Designing a nanobody against a Bacillus GNAT family N-acetyltransferase

The surface this nanobody covers on its target, a GNAT family N-acetyltransferase from Bacillus, is built from β-strands and nearby helix and loop segments. It offers exposed backbone for hydrogen bonding and a mix of aromatic, aliphatic and charged side chains.

Target sequence: MFSYDVTNELTLASLQLDDADTLLELIQENQAHLGEWLPWVHHCKSIEDVKTFIQSTQTIYNEQKGLEAGIKLNDQLIGVFRLTFNQKIGNIGYWIRQDVQGRGIVTTIVKYMTETFSSKVDDFLSRRSCSK

Starting nanobody sequence: QVQLVESGGGLVQAGGSLRLSCGASGTIGRINSMGWYRQASGKQRELVASITSDGTIKYADSVKGRFTISRDNAKNTVYLQMNSLKPEDTAVYYCKAEILEDGYNNIYWGQGTQVTVSS

Predicted structure:
């Protein structure tokens, strides 16, 4: 488990199985906006699909390959943030609910992650033992 | 992999103009937005202008009325026309693209092009 307080209102937090219903609803409400034929979006039609996704996000973190985290705005799940490690803070991906776009949320998260982890990749990897 | 290549930077006198271009190449998914950021020495990178796939444009207040962003969808290219340049516009200008791939809006950056405005 992990949580990063990006701002007072904005948190990156590990997805848990208890998030599955909320995440499914979020995906279904934003499916057209997220693009028409993204494989995982098309395959996320049931609570079981979402639980499988949530488990995969835990595996990525536990294997030290990066993170896939829920984006929470005022404790409400609004999207997912992905960072995959290579030799740089390189492959950032995200999606957020359409009605919160244009508010600088992703820019704020990217800035936070760059400041927190660009010179501290070893600190990130060492912190995973604290999130148990 | 997606590559962003900027061009058009250089040295210009105050009051002059430059036009930046940025082309996206490689295996490209659906482009959700392209835009320009700049970073002056010792400063944080800041948004200059962006354009989304639906045509929505945003400008920083400091460049509004002087800079114009445009795009050519057939070439996956974004342009920044910079008029009435001021010394304060001196910075490295970075192209950014957000491209929908693998269920994520993925962020790509160019290597940057230097713009220097002399008084």
């Amino acid at each position: 488990m992990f949580s990063y307080d990006v701002t007072n209102e904005l948190t990156l937090a590990s997805l848990q199985l208890d998030d599955a219903d909320t995440l499914l609803e979020l995906i279904q409400e934003n499916q057209a906006h997220l693009g028409e034929w993204l494989p995982w979006v098309h395959h996320c039609k049931s609570i079981e699909d979402v639980k499988t996704f949530i488990q995969s996000t835990q595996t990525i973190y536990n294997e030290q390959k990066g993170l896939e985290a829920g984006i929470k705005l005022n404790d409400q799940l609004i999207g997912v943030f992905r960072l995959t490690f290579n030799q740089k803070i390189g492959n950032i991906g995200y999606w957020i609910r359409q009605d919160v776009q244009g508010r600088g949320i992703v820019t704020t998260i990217v800035k936070y992650m760059t400041e927190t982890f660009s010179s501290k990749v070893d600190d990130f990897l060492s912190r995973r033992s604290c999130s148990k | 992999q997606v590559q962003l290549v900027e061009s058009g930077g250089g040295l210009v006198q105050a009051g002059g103009s430059l036009r930046l271009s940025c082309g996206a190449s490689g295996t490209i998914g659906r482009i959700n937005s392209m835009g320009w950021y700049r970073q002056a020495s010792g400063k944080q990178r800041e948004l200059v202008a962006s354009i989304t796939s639906d045509g929505t444009i945003k400008y920083a207040d400091s460049v509004k009325g002087r800079f114009t962003i445009s795009r050519d969808n057939a070439k996956n290219t974004v342009y920044l026309q910079m008029n009435s340049l001021k010394p304060e516009d001196t910075a490295v200008y970075y192209c950014k693209a957000e491209i929908l791939e693998d269920g994520y809006n993925n962020i790509y950056w160019g290597q940057g092009t230097q713009v220097t405005v002399s008084s």

Residues are numbered sequentially along each chain, without an antibody numbering scheme. The structures, and whether each change helps or hurts binding, are computed predictions that no measurement has checked.

At the start, the binder works mainly through CDR3. Its N105 and I107 pair backbone to backbone with target Y94 and I92, and its Y104 lies against the target's strands. Binder E98 hydrogen bonds to target Y94, binder N106 to target R82, and framework Q44 to target K111. Each variant is built from and compared with the baseline, the best design so far.

What happens with G103→R and N106→R, both in CDR3? Predicted affinity falls sharply, and the starting design remains the baseline. There, the G103 backbone hydrogen bonds to target W40 and N106 to target R82. The variant cannot be placed reliably, so its contacts are unknown. An arginine at 106 might repel R82, but the two substitutions cannot be judged separately.

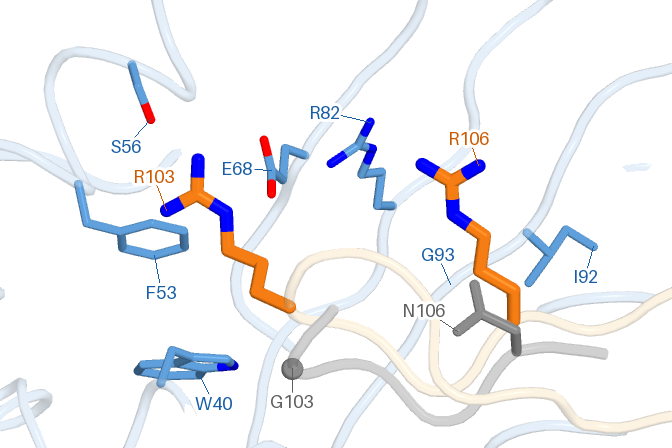
G103→R and N106→R near target W40, F53 and R82, with old side chains in gray, new ones in orange and target residues in blue. The close-ups each come from a single predicted structure, whose polar contacts are dashed; the text follows the consensus of the predictions, so the two can differ.

How do G103→M and N105→L fare in the same loop? The variant is predicted to bind worse and is set aside. Leucine cannot make the side-chain hydrogen bond that N105 forms with target Y94, and methionine adds bulk where glycine's backbone meets target W40. With no dependable model of the complex, the cause stays open.

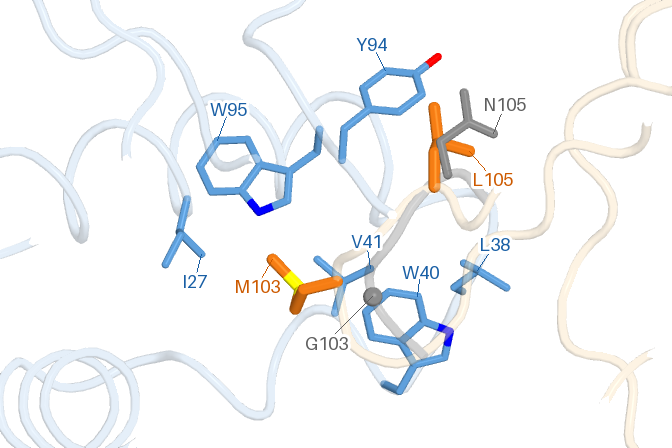
G103→M and N105→L with target L38, W40, Y94 and W95.

What about N32→K in CDR1 with L100→P in CDR3? Predicted affinity rises, and this becomes the baseline. N32 has no consistent partner, whereas K32 rests on target W37. Position 100 trades target L38 for W37 as well. The binder shifts, bringing its R30 and S53 against the same tryptophan, while the N105 side chain now bonds to the backbone of target Y94. Proline's ring and lysine's long, positively tipped chain both suit an aromatic face, so gathering around W37 plausibly explains the gain.

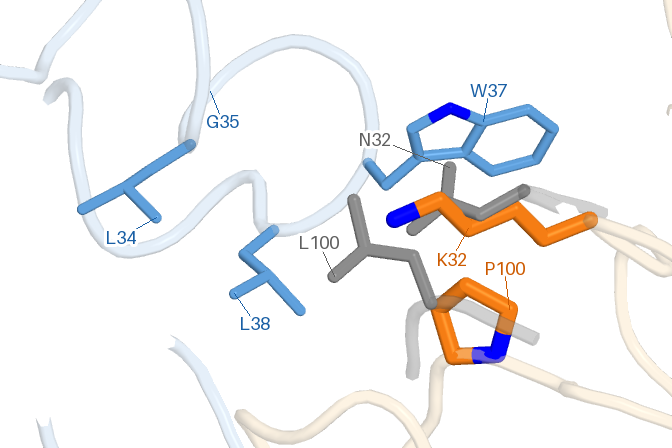
N32→K and L100→P beside target W37 and L38.

What follows from D102→G and G103→M in CDR3? The variant is predicted to bind better, and both substitutions are kept. D102 only grazes target R82, and G102 only grazes target L38 and W40. M103 retains the backbone hydrogen bond to W40 and adds packing against W40 and target F53, aromatic rings that suit a flexible, nonpolar chain. Methionine was in a losing pair earlier, so its value may depend on the shifted pose, the neighboring glycine or the substitution that accompanies it.

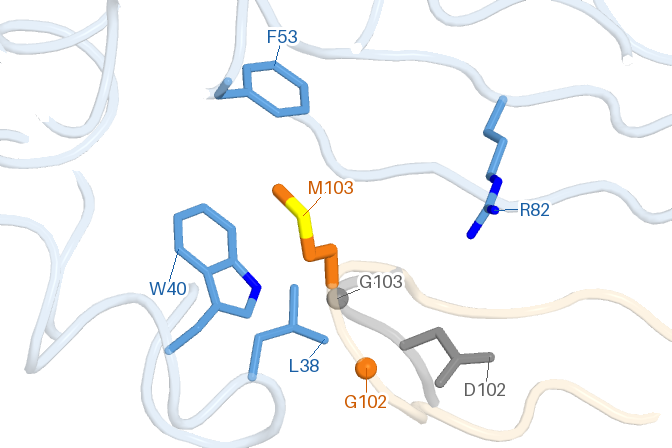
D102→G and G103→M among target L38, W40, F53 and R82.

How does CDR3 respond to M103→I and Y104→K? Predicted affinity decreases greatly, so the baseline stands. In the baseline, M103 lies against target W40 and F53, while Y104 hydrogen bonds to target E68 and nestles among E68, V80, R82, G93, Y94 and W95. The variant has no trustworthy pose. Losing the broad tyrosine ring is a likely cost, though branched isoleucine may also contribute.

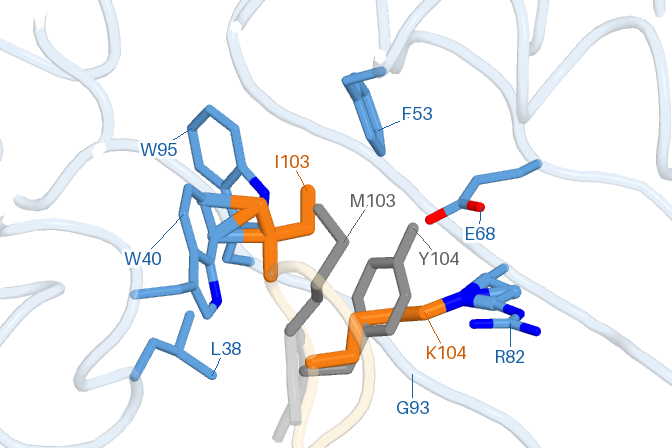
M103→I and Y104→K with target W40, F53, E68, R82 and W95.

What do S53→Y in CDR2 and N105→L in CDR3 do? Together they are predicted to improve binding, and both join the baseline. Y53 meets target W37 as serine does, but offers a larger, aromatic surface. L105 gives up a side-chain hydrogen bond to the backbone of target Y94, yet keeps the backbone pairing and packing there. Better nonpolar contact at either site could be responsible, although neither gains a new partner.

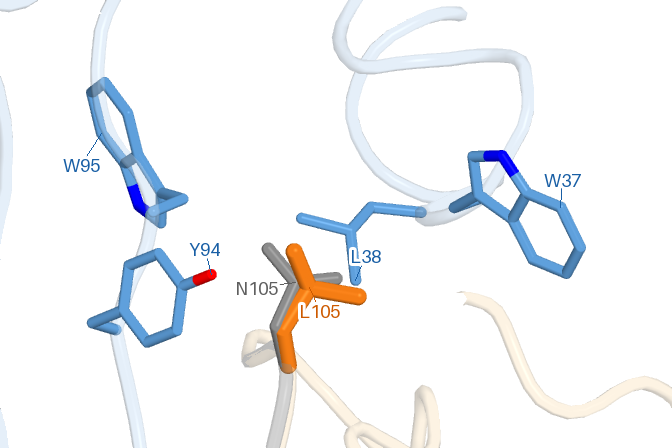
N105→L near target W37, L38, Y94 and W95.

And K32→I in CDR1 with Y104→Q in CDR3? This variant is far inferior by the score and is dropped. It replaces the lysine on target W37 and the tyrosine that bonds to target E68, and its placement is too uncertain to show new contacts. Glutamine can hydrogen bond, but probably cannot fill the ring's space.

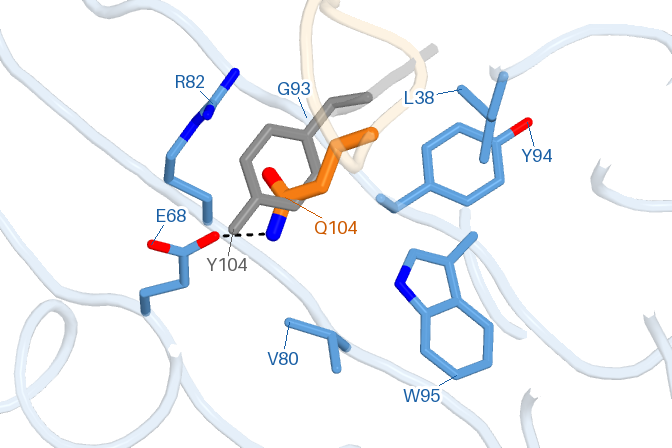
Y104→Q among target E68, V80, R82, Y94 and W95.

What is the effect of Y104→N and Y108→M in CDR3? Predicted affinity falls steeply, and neither is retained. N104 still bonds to target E68 and contacts G93 and Y94, but loses the packing with E68, V80, R82 and W95. Binder N106 also loses its bond to target R82. Position 108 has no stable contact before or after, which suggests that the E68 bond cannot stand in for the ring at 104.

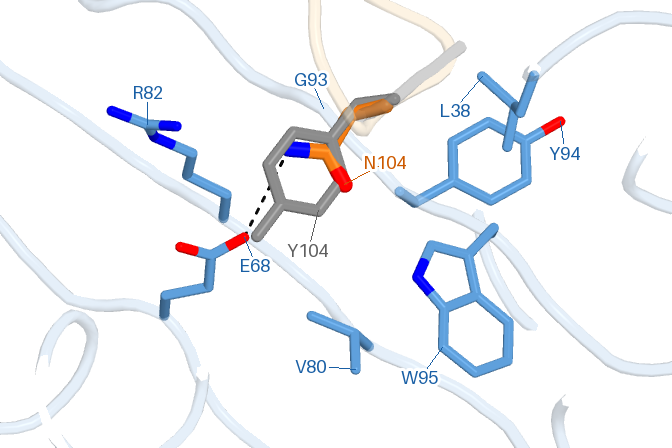
Y104→N with target E68, R82, G93, Y94 and W95.

Where do R30→S in CDR1 and Y108→L in CDR3 lead? They are predicted to impair binding, leaving the baseline unchanged. S30 still touches target W37 but lacks arginine's hydrogen bond to the backbone of target E36. L108 brushes target I89 and G90, where tyrosine has no lasting contact, and binder W109 gains contact with target F124. These additions may be too little to offset the lost reach of arginine.

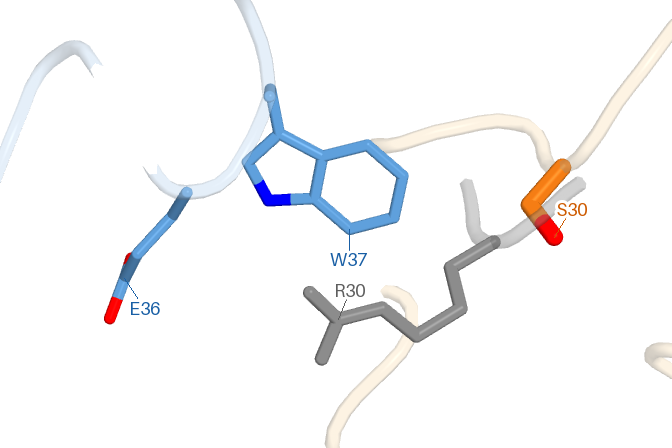
R30→S beside target E36 and W37.

How does I31→L in CDR1 with L105→S in CDR3 compare? Predicted affinity decreases, and the baseline holds. Position 31 loses a faint contact with target W37. S105 keeps both backbone pairing and packing with target Y94, so the contacts explain little. Serine's smaller nonpolar surface is one possible cause.

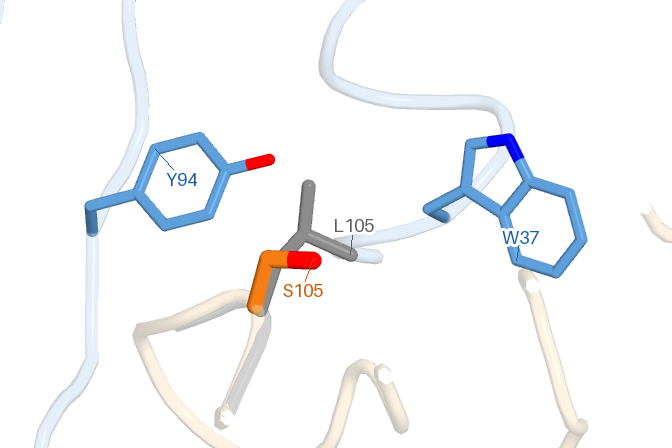
L105→S near target W37 and Y94.

What comes of K32→R in CDR1 and Y104→E in CDR3? The variant is inferior by the score and is not carried forward. R32 stays on target W37 and adds a hydrogen bond to target Q101. E104 forms a salt bridge with target R82, but loses the contacts with V80 and W95 and puts a negative charge near E68, tyrosine's hydrogen-bond partner. Repulsion and lost packing probably outweigh the new bonds.

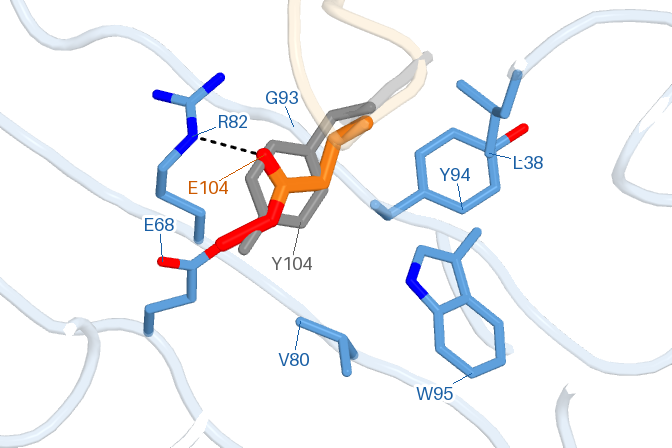
Y104→E among target E68, V80, R82 and W95.

What if CDR3 carries M103→L and I107→T? It is predicted to bind much worse, and both substitutions are discarded. L103 reproduces methionine's contacts with target W40 and F53. T107 keeps the backbone pairing with target I92, but neither it nor binder E98 packs against target Y94 any longer. That points toward the smaller, more polar threonine, without clearing leucine.

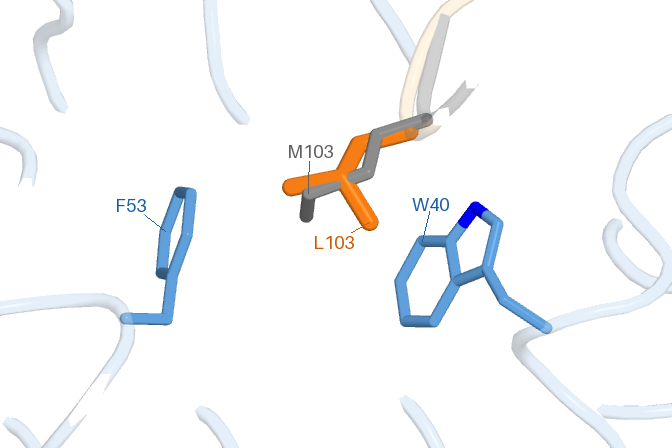
M103→L beside target W40 and F53.

How do E98→I and Y108→L in CDR3 turn out? Predicted affinity is about the same, so the baseline stays. E98 bonds to and rests against target Y94, which I98 hardly reaches. Meanwhile L108 gains packing with target I89 and G90, and binder L105 with target L38. The losses and gains may cancel.

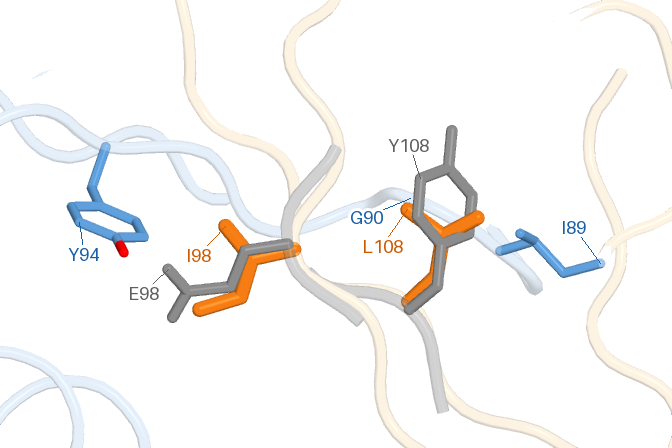
E98→I and Y108→L with target I89, G90 and Y94.

What results from Y104→V and I107→V in CDR3? Predicted affinity falls by a wide margin, and the variant is rejected. V104 contacts target R82, G93 and Y94 but no longer reaches E68, V80 or W95. V107 preserves the backbone pairing with target I92 and packs against both I92 and Y94, making the missing tyrosine the likelier cause.

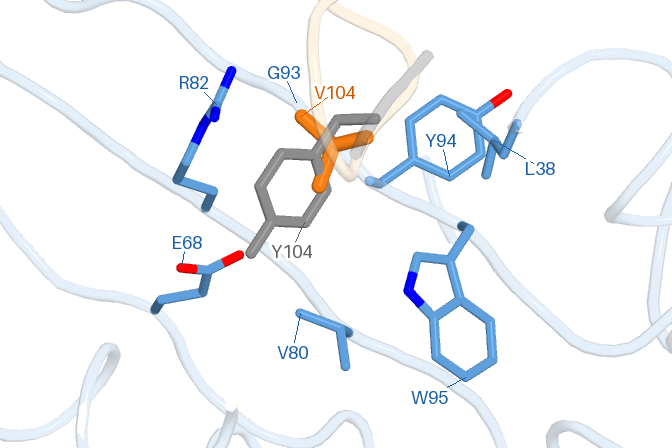
Y104→V among target E68, V80, R82, G93, Y94 and W95.

What changes with L105→V and Y108→N in CDR3? Predicted affinity is essentially level, and the baseline is kept. V105 holds the same backbone pairing and packing with target Y94 as leucine. N108 merely skims target I89 and G90, replacing a tyrosine with no regular partner. A smaller nonpolar residue appears acceptable at 105.

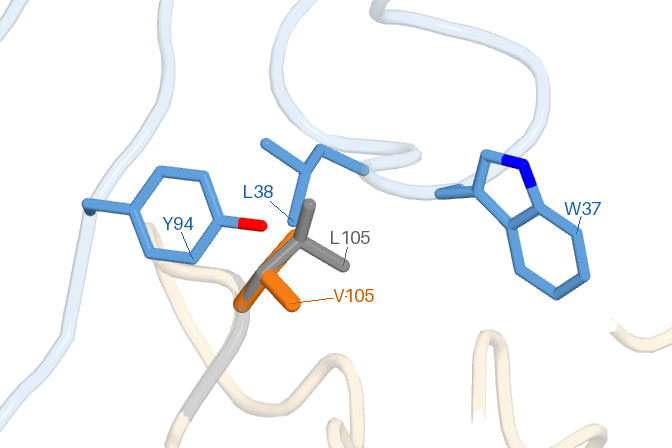
L105→V near target W37, L38 and Y94.

Which design is best overall? It is the one carrying N32→K, S53→Y, L100→P, D102→G, G103→M and N105→L. It is predicted to bind far better than the start, with moderate confidence in its modelled interface.

Final nanobody sequence: QVQLVESGGGLVQAGGSLRLSCGASGTIGRIKSMGWYRQASGKQRELVASITYDGTIKYADSVKGRFTISRDNAKNTVYLQMNSLKPEDTAVYYCKAEIPEGMYLNIYWGQGTQVTVSS

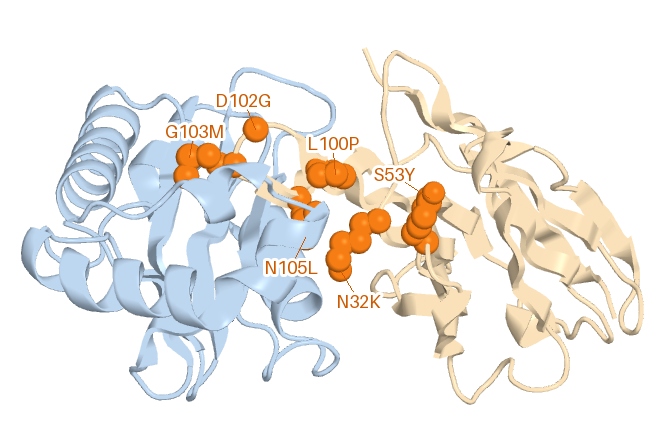
The final complex, with the target in pale blue, the binder in pale orange and side chains that differ from the start as orange spheres.

What does this target want from a binder? Because substitutions come in pairs, single-position preferences are inferences. The predictions favor a CDR3 that pairs its backbone with target Y94 and I92 through positions 105 and 107, with leucine or valine at 105 and isoleucine at 107. They most consistently favor tyrosine at 104, which both covers the strand surface and bonds to target E68. Around target W37 they favor the long basic chains and rings of binder R30, K32, Y53 and P100. Against target W40 and F53 they favor methionine at 103, next to glycine at 102. Binder E98 and N106 supply hydrogen bonds to target Y94 and R82, while position 108 seems permissive.

The predictions disfavor every tested variant that replaces Y104, whether with a charged, polar or small nonpolar residue. More tentatively, they argue against shortening R30, placing small polar residues at 105 or 107, and setting like charges beside target E68 or R82.